# Mutating a nanobody against a DUF1905 domain

Target, a DUF1905 domain-containing protein from Rhizobiaceae: MSATGQVIRFEAEVIRFDGAGGWHAVFLPDDAASEARFFGRPNALGSIAVIVDVNTSSARTSLFPDKQRQSFLLPLNARLRKDAEITAGDRIAVVLTLID

Starting nanobody, numbered sequentially along the chain: QVQLQESGGGLVQAGGSLRLSCAASGTIRKIMMMGWYRQAPGKERELVASIVIPFSTNYADSVKGRFTISRDNAKNTVYLQMNSLKPEDTAVYYCAVGLGLDSLGEKSYAYWGQGTQVTVSS

A model of the two together, with the target as the first chain:
Amino acid sequence: MSATGQVIRFEAEVIRFDGAGGWHAVFLPDDAASEARFFGRPNALGSIAVIVDVNTSSARTSLFPDKQRQSFLLPLNARLRKDAEITAGDRIAVVLTLID
Amino acid sequence: QVQLQESGGGLVQAGGSLRLSCAASGTIRKIMMMGWYRQAPGKERELVASIVIPFSTNYADSVKGRFTISRDNAKNTVYLQMNSLKPEDTAVYYCAVGLGLDSLGEKSYAYWGQGTQVTVSS
Repeated sequence: MSATGQVIRFEAEVIRFDGAGGWHAVFLPDDAASEARFFGRPNALGSIAVIVDVNTSSARTSLFPDKQRQSFLLPLNARLRKDAEITAGDRIAVVLTLID
Repeated sequence: QVQLQESGGGLVQAGGSLRLSCAASGTIRKIMMMGWYRQAPGKERELVASIVIPFSTNYADSVKGRFTISRDNAKNTVYLQMNSLKPEDTAVYYCAVGLGLDSLGEKSYAYWGQGTQVTVSS
């Protein structure tokens, strides 16, 4: 696995989406989104692979583009949420490590 | 594994419209993103439009206001309504889906359709 090494830190509010089986995500705030666009290496779909850390929990996932907001959506899988004790409406501190 | 079935391409005069469809089947619970990408001869494949579940839509600047992406969740089908078509829209259009995966690389991350030709004559 080859990583860019860039680390992005931000806080964001956890949003729940009931219509998609109840999954959760955050949107990157503007400065974090700009860092991801500048340093990230998007795949053919425009997504950027990352390692996400919240509290003591870690997971590999992707940033999915949200061009309308000039940002990205970061999904929070169930295991990460359980381990980090995350619920919808929480404001969480997120550390992303960009990987290619 | 996900199977994609595309339809709706063809030949159309400039100013005309086409509607592309792409139905997804198989292991579809983890699809986070569905979209359309196109490749013209001698050019790299580029995003046309995509939906990131549940509501985020993305468009290439060149198609904004002319193309609309939509999804029928009951059928796991994504549509691309293409209006006011121009000769530069001529390309092979590919449907693609992206999974919300926690440990897979790019190759196992996306599934691609076989493509459908759209040709816009002047």

All structures and effects on binding described here are computational predictions, not measurements.

## 1. S108N

With S108N in CDR3, predicted binding is unchanged. Neither serine nor the longer asparagine makes steady contact with the target, so the new amide has no partner there. The starting design remains the reference.

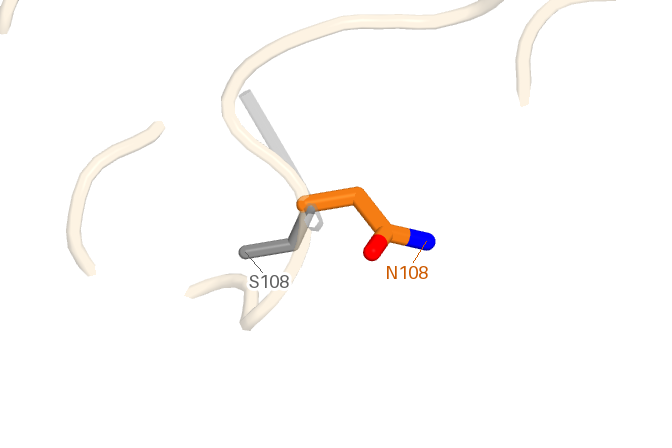
S108N, with no target residue near enough to draw; close-ups show old side chains in gray, new ones in orange and target residues in blue. These views use one predicted model apiece and draw its polar contacts as dashes; a bond that most other predictions lack is treated as absent in the text.

## 2. P54I

P54I in CDR2 improves the modelled interface and becomes the reference. Pro54 packed against the target's Phe17; Ile54 has no steady contact, and the binder's Ile53 takes over that ring. In CDR3, the Gly100 backbone gains a hydrogen bond to target Thr61, and Asp102 meets target Arg60. The benefit seems indirect, perhaps because removing proline lets the binder settle differently.

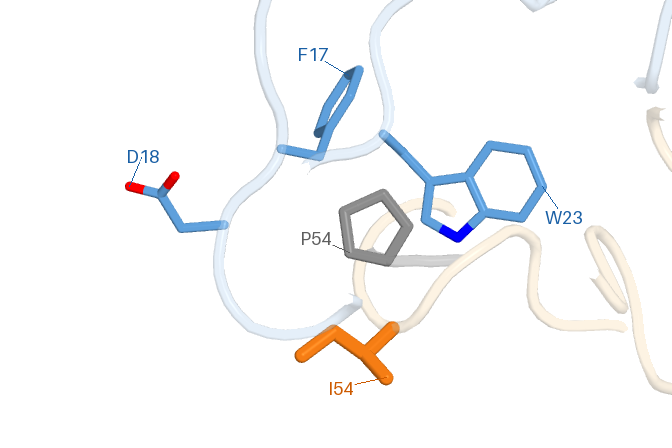
P54I beside target Phe17, Asp18 and Trp23.

## 3. N58L and Y59S

Pairing N58L with Y59S in CDR2 sharply reduces predicted binding. Asn58 hydrogen-bonded to the backbone of target Pro65 and Lys67, and the Tyr59 backbone also bonded to Lys67. The mutant has no reliable docked position. Leucine cannot reproduce the amide's bonds, a plausible cause, although losing the tyrosine ring may also matter. Both substitutions are dropped.

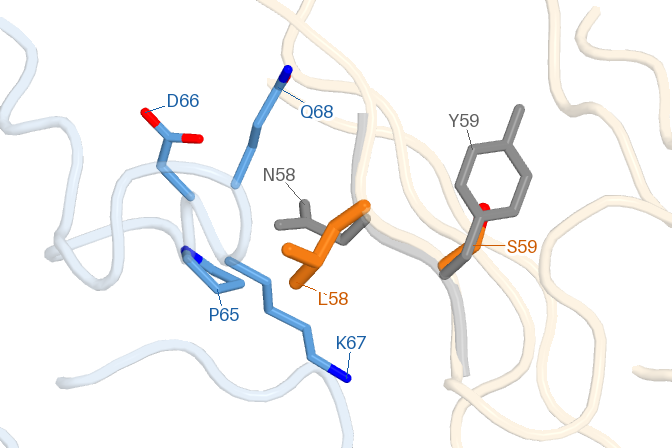
N58L and Y59S, laid onto the earlier pose, with target Pro65, Asp66, Lys67 and Gln68.

## 4. S108N and Y109E

Together, S108N and Y109E in CDR3 outperform the reference in silico and replace it. Asn108 now hydrogen-bonds to target Asn43, Ser47 and Ser62 and lies against Ala49, a polar pocket well suited to an amide. Tyr109 rested on target Arg60, whereas Glu109 only grazes Asn43. The binder's Leu101 settles onto target Ala49, Arg60 and Thr61, though binder Tyr37 and Gly100 lose hydrogen bonds and Ile53 leaves Phe17.

S108N alone changed nothing, so Y109E appears necessary here, possibly because removing the ring lets the loop reseat.

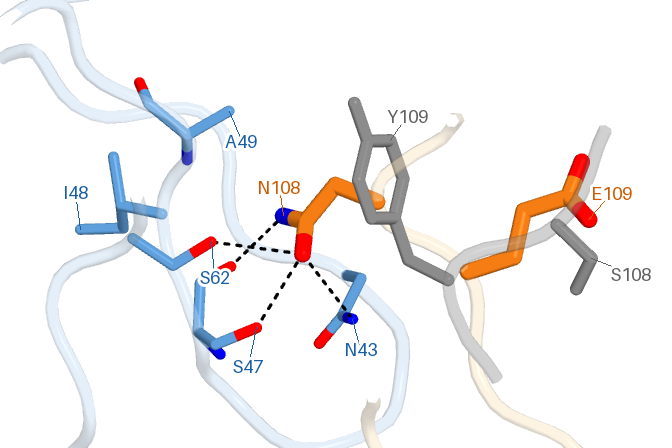
S108N and Y109E, with the old binder laid onto the new pose, near target Asn43, Ser47, Ala49 and Ser62.

## 5. I54P and L101K

The modelled interface deteriorates badly with I54P in CDR2 and L101K in CDR3, and neither is kept. Position 54 trades target Gly19 for Phe17, while the binder's Phe55 loses target Phe27. Lys101 holds none of leucine's contacts with target Ala49, Arg60 and Thr61. A positive charge beside arginine is probably unwelcome, but the mutant also undoes an earlier helpful substitution.

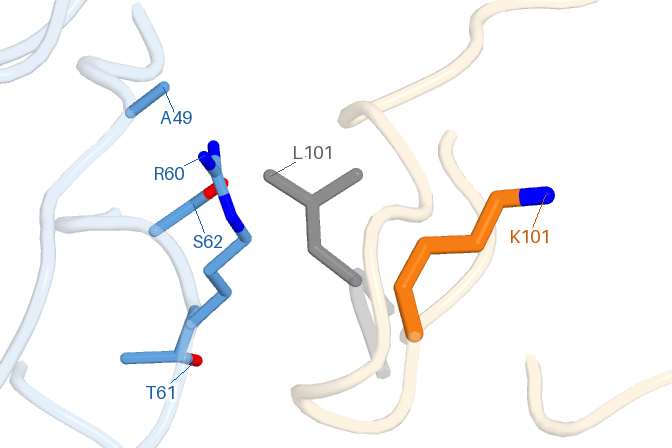
L101K near target Ala49, Arg60, Thr61 and Ser62.

## 6. V97Y and L99A

Predicted binding is reduced by V97Y with L99A in CDR3, so the reference stands. Before and after, these positions only brush target Leu45 and Phe64, respectively. Yet the binder's Leu101 loses target Ala49, and the Asn108 backbone loses its bond to target Asn43. This suggests that one or both positions help shape the loop.

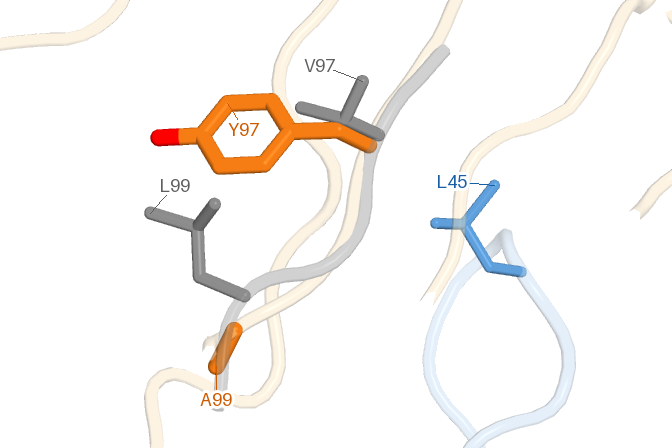
V97Y and L99A with target Leu45.

## 7. A110P

A110P, late in CDR3, underperforms in silico and is set aside. Proline packs against target Leu45 as alanine did, and the binder's Ile53 gains target Leu73. These contacts do not explain the decline.

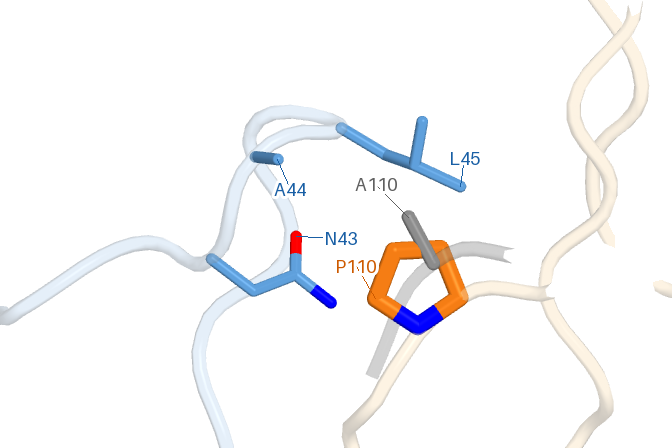
A110P beside target Asn43, Ala44 and Leu45.

## 8. L104I and A110R

Combining L104I and A110R in CDR3 reduces predicted binding, and both are discarded. Position 104 loses its faint touch on target Arg60, while Arg110 retains Leu45 and adds Asn43. Despite gains elsewhere, the binder's Asn108 loses bonds to target Asn43 and Ser47, and Leu101 leaves Ala49. The long arginine may crowd its neighbours, though it is not tested alone.

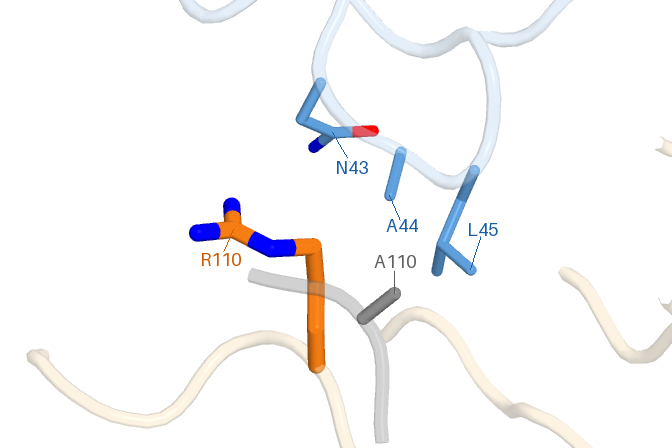
A110R beside target Asn43, Ala44 and Leu45.

## 9. E106G and A110V

E106G with A110V in CDR3 leaves predicted binding about the same, and the reference stays. Position 106 bonds to target Arg60 through its backbone, which glycine preserves. Val110 extends from target Leu45 to Asn43 and Ala44, and binder Asp61 gains a salt bridge with target Lys67. However, the framework's Tyr37 shifts from Leu45 to Ala44, Trp112 leaves Leu45, and Phe55 loses target Phe27. Gains and losses apparently cancel.

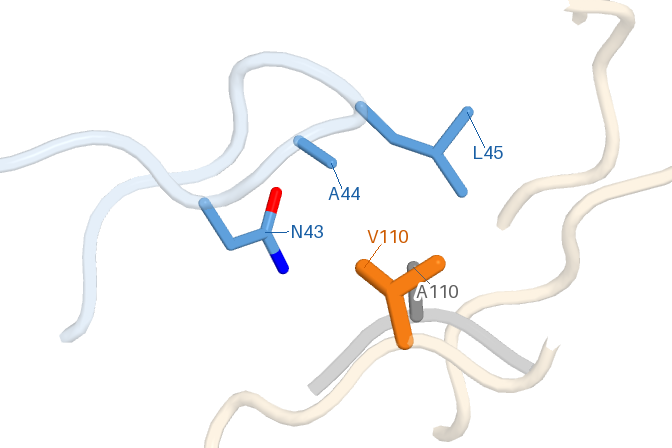
A110V beside target Asn43, Ala44 and Leu45.

## 10. M32L

With M32L in CDR1, the modelled interface deteriorates, so methionine stays. Both side chains pack against target Trp23, Phe64 and Pro75, and the mutant even gains hydrogen bonds elsewhere. The contacts offer no explanation; flexible methionine may simply fit between these rings better than branched leucine.

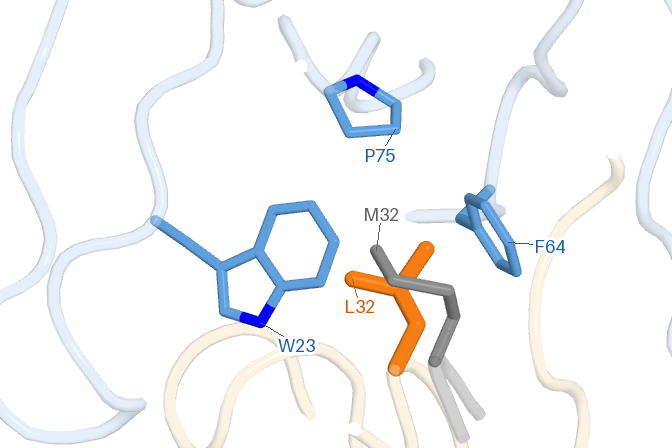
M32L among target Trp23, Phe64 and Pro75.

## 11. T57L and N58E

The CDR2 pair T57L and N58E underperforms by a wide margin in silico and is dropped. Thr57 had no steady contact, and Leu57 merely skims target Lys67. Glu58 still lies against that lysine but loses the bonds to the Pro65 and Lys67 backbone, and the binder's Tyr59 loses its bond too. Glutamate, like leucine, cannot donate a side-chain hydrogen bond, which may explain both results at position 58.

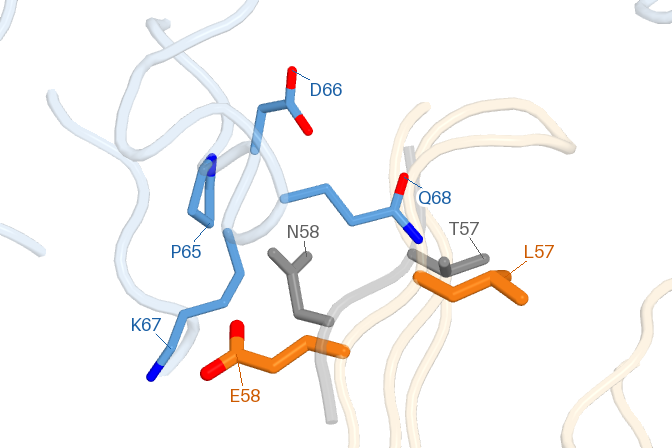
T57L and N58E with target Pro65, Asp66, Lys67 and Gln68.

## 12. V97M and S103Q

Predicted binding falls steeply with V97M and S103Q in CDR3, and the reference is retained. Met97 grazes target Leu45 as valine did. Ser103 bonded to target Arg60 through its backbone, whereas Gln103 has no steady contact. Since glutamine has the same backbone groups, either substitution may have displaced the loop.

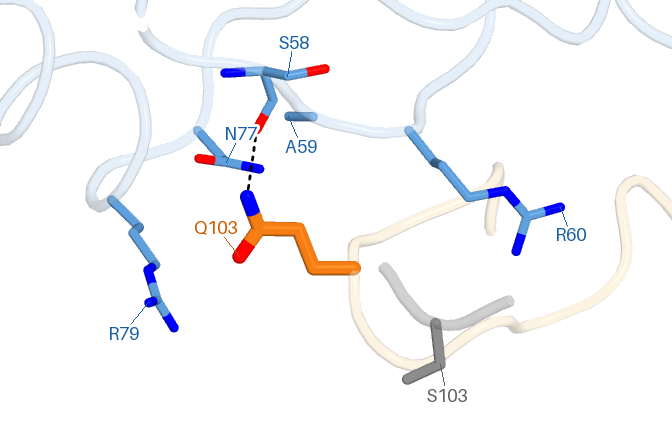
S103Q near target Ser58, Ala59, Arg60, Asn77 and Arg79.

## 13. V97W and N108T

V97W plus N108T in CDR3 greatly reduces predicted binding, and neither is carried forward. Trp97 loses the light contact with target Leu45, and Thr108 keeps nothing of asparagine's network with target Asn43, Ser47 and Ser62. The binder's Leu101 also leaves target Ala49 and Thr61. Threonine may be too short for the pocket, or the bulky tryptophan may distort the loop.

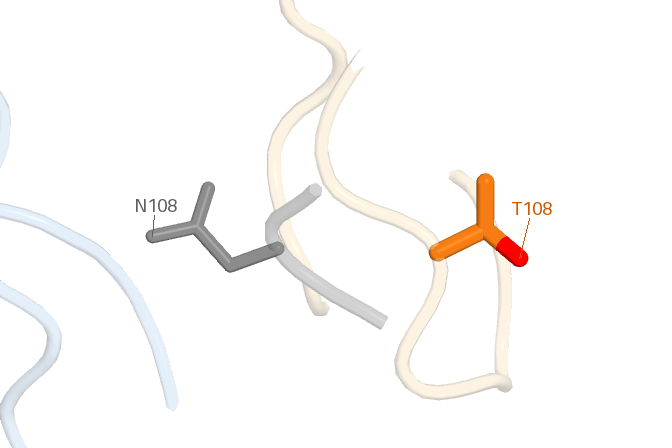
N108T, with the old binder laid onto the new pose and no target residue near enough to draw.

## 14. F55V and D102N

For F55V in CDR2 with D102N in CDR3, predicted binding is essentially unchanged, so the reference holds. Phe55 packed against target Phe17, Phe27 and Arg69; the smaller valine keeps Phe17 and finds Leu73. Position 102 only skirts target Arg60 either way. Neither the ring nor the charge appears essential.

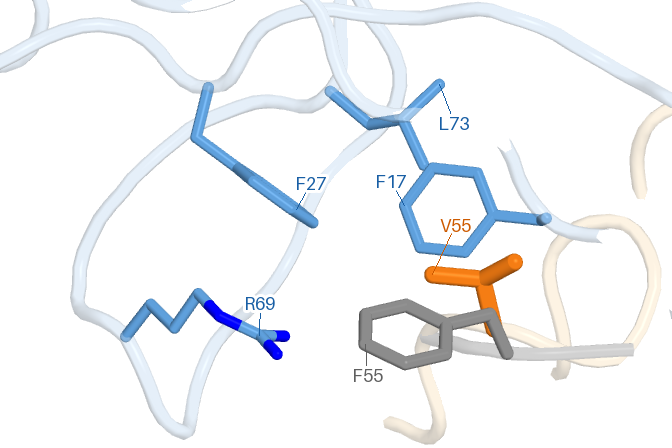
F55V near target Phe17, Phe27, Arg69 and Leu73.

## 15. I54M and V97G

I54M in CDR2 with V97G in CDR3 underperforms in silico and is not adopted. Met54 gives up isoleucine's contact with target Gly19. Gly97 remains marginal to target Leu45, but the binder's Asn108 loses its bond to target Ser62. Larger and smaller replacements for Val97 have all accompanied declines, hinting at a structural role, though none is tested alone.

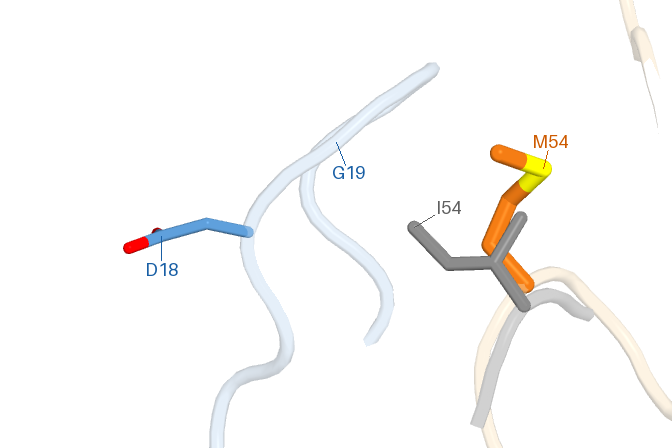
I54M beside target Asp18 and Gly19.

## 16. F55G and A110P

Predicted binding is improved by F55G in CDR2 with A110P in CDR3, giving a new reference. Gly55 gives up the ring's contacts and only brushes target Gln68, while the binder's Ile54 moves onto target Phe17. Pro110 covers target Leu45 and now Asn43, and framework Tyr37 shifts from Leu45 to Ala44. Binder Met32 and Val52 lose target Pro75 and Phe64, respectively.

A110P alone was detrimental, so F55G makes the difference in this background. Glycine plausibly gives Ile54 room to enter the aromatic patch.

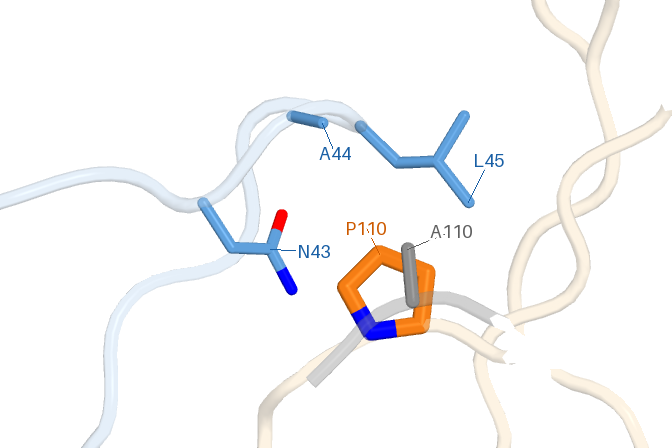
A110P, in the mutant also carrying F55G, beside target Asn43, Ala44 and Leu45.

## The final design

Mutant 16 is the best overall, with a confidently modelled interface and predicted binding far better than the start. It carries P54I, F55G, S108N, Y109E and A110P.

Final sequence: QVQLQESGGGLVQAGGSLRLSCAASGTIRKIMMMGWYRQAPGKERELVASIVIIGSTNYADSVKGRFTISRDNAKNTVYLQMNSLKPEDTAVYYCAVGLGLDSLGEKNEPYWGQGTQVTVSS

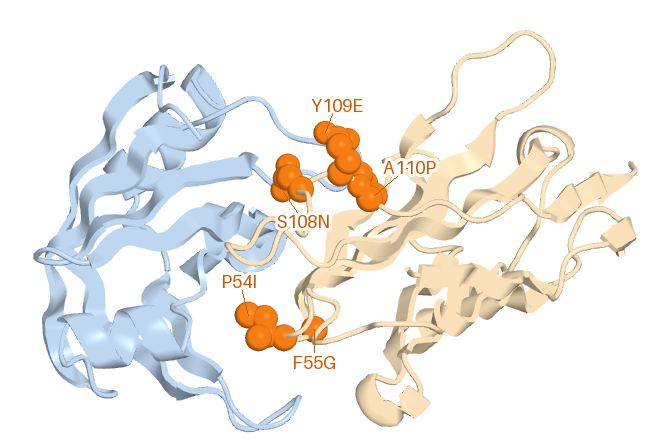
The final complex, with the target pale blue, the binder pale orange and side chains that differ from the start as orange spheres.

## What this target wants

The predictions favor hydrophobic side chains on the target's exposed rings. The binder's Ile54 covers Phe17, Trp23, Phe27 and Leu73, apparently helped by glycine at 55. Met32, preferred over leucine, lies on Trp23 and Phe64, and Met33 spans Leu45, Phe64 and Pro65.

Along target residues 66 to 68, the models favor small, neutral polar side chains. Binder Ser56 bonds to Asp66 and Gln68, and Asn58 seems worth keeping, although it ends up only packing against Lys67.

In CDR3, they favor Asn108, accompanied by Glu109, bonding to target Asn43, Ser47 and Ser62; Leu101 on target Ala49, Arg60 and Thr61; and Ser103 bonding to Arg60. Binder Pro110, favorable only alongside Gly55, joins framework Tyr37 and Trp112 in covering the target's Asn43 to Leu45 loop.

The predictions argue against proline at binder position 54 and, from paired substitutions only, against lysine at 101, arginine at 110, and replacing Asn58, Val97, Ser103 or Asn108.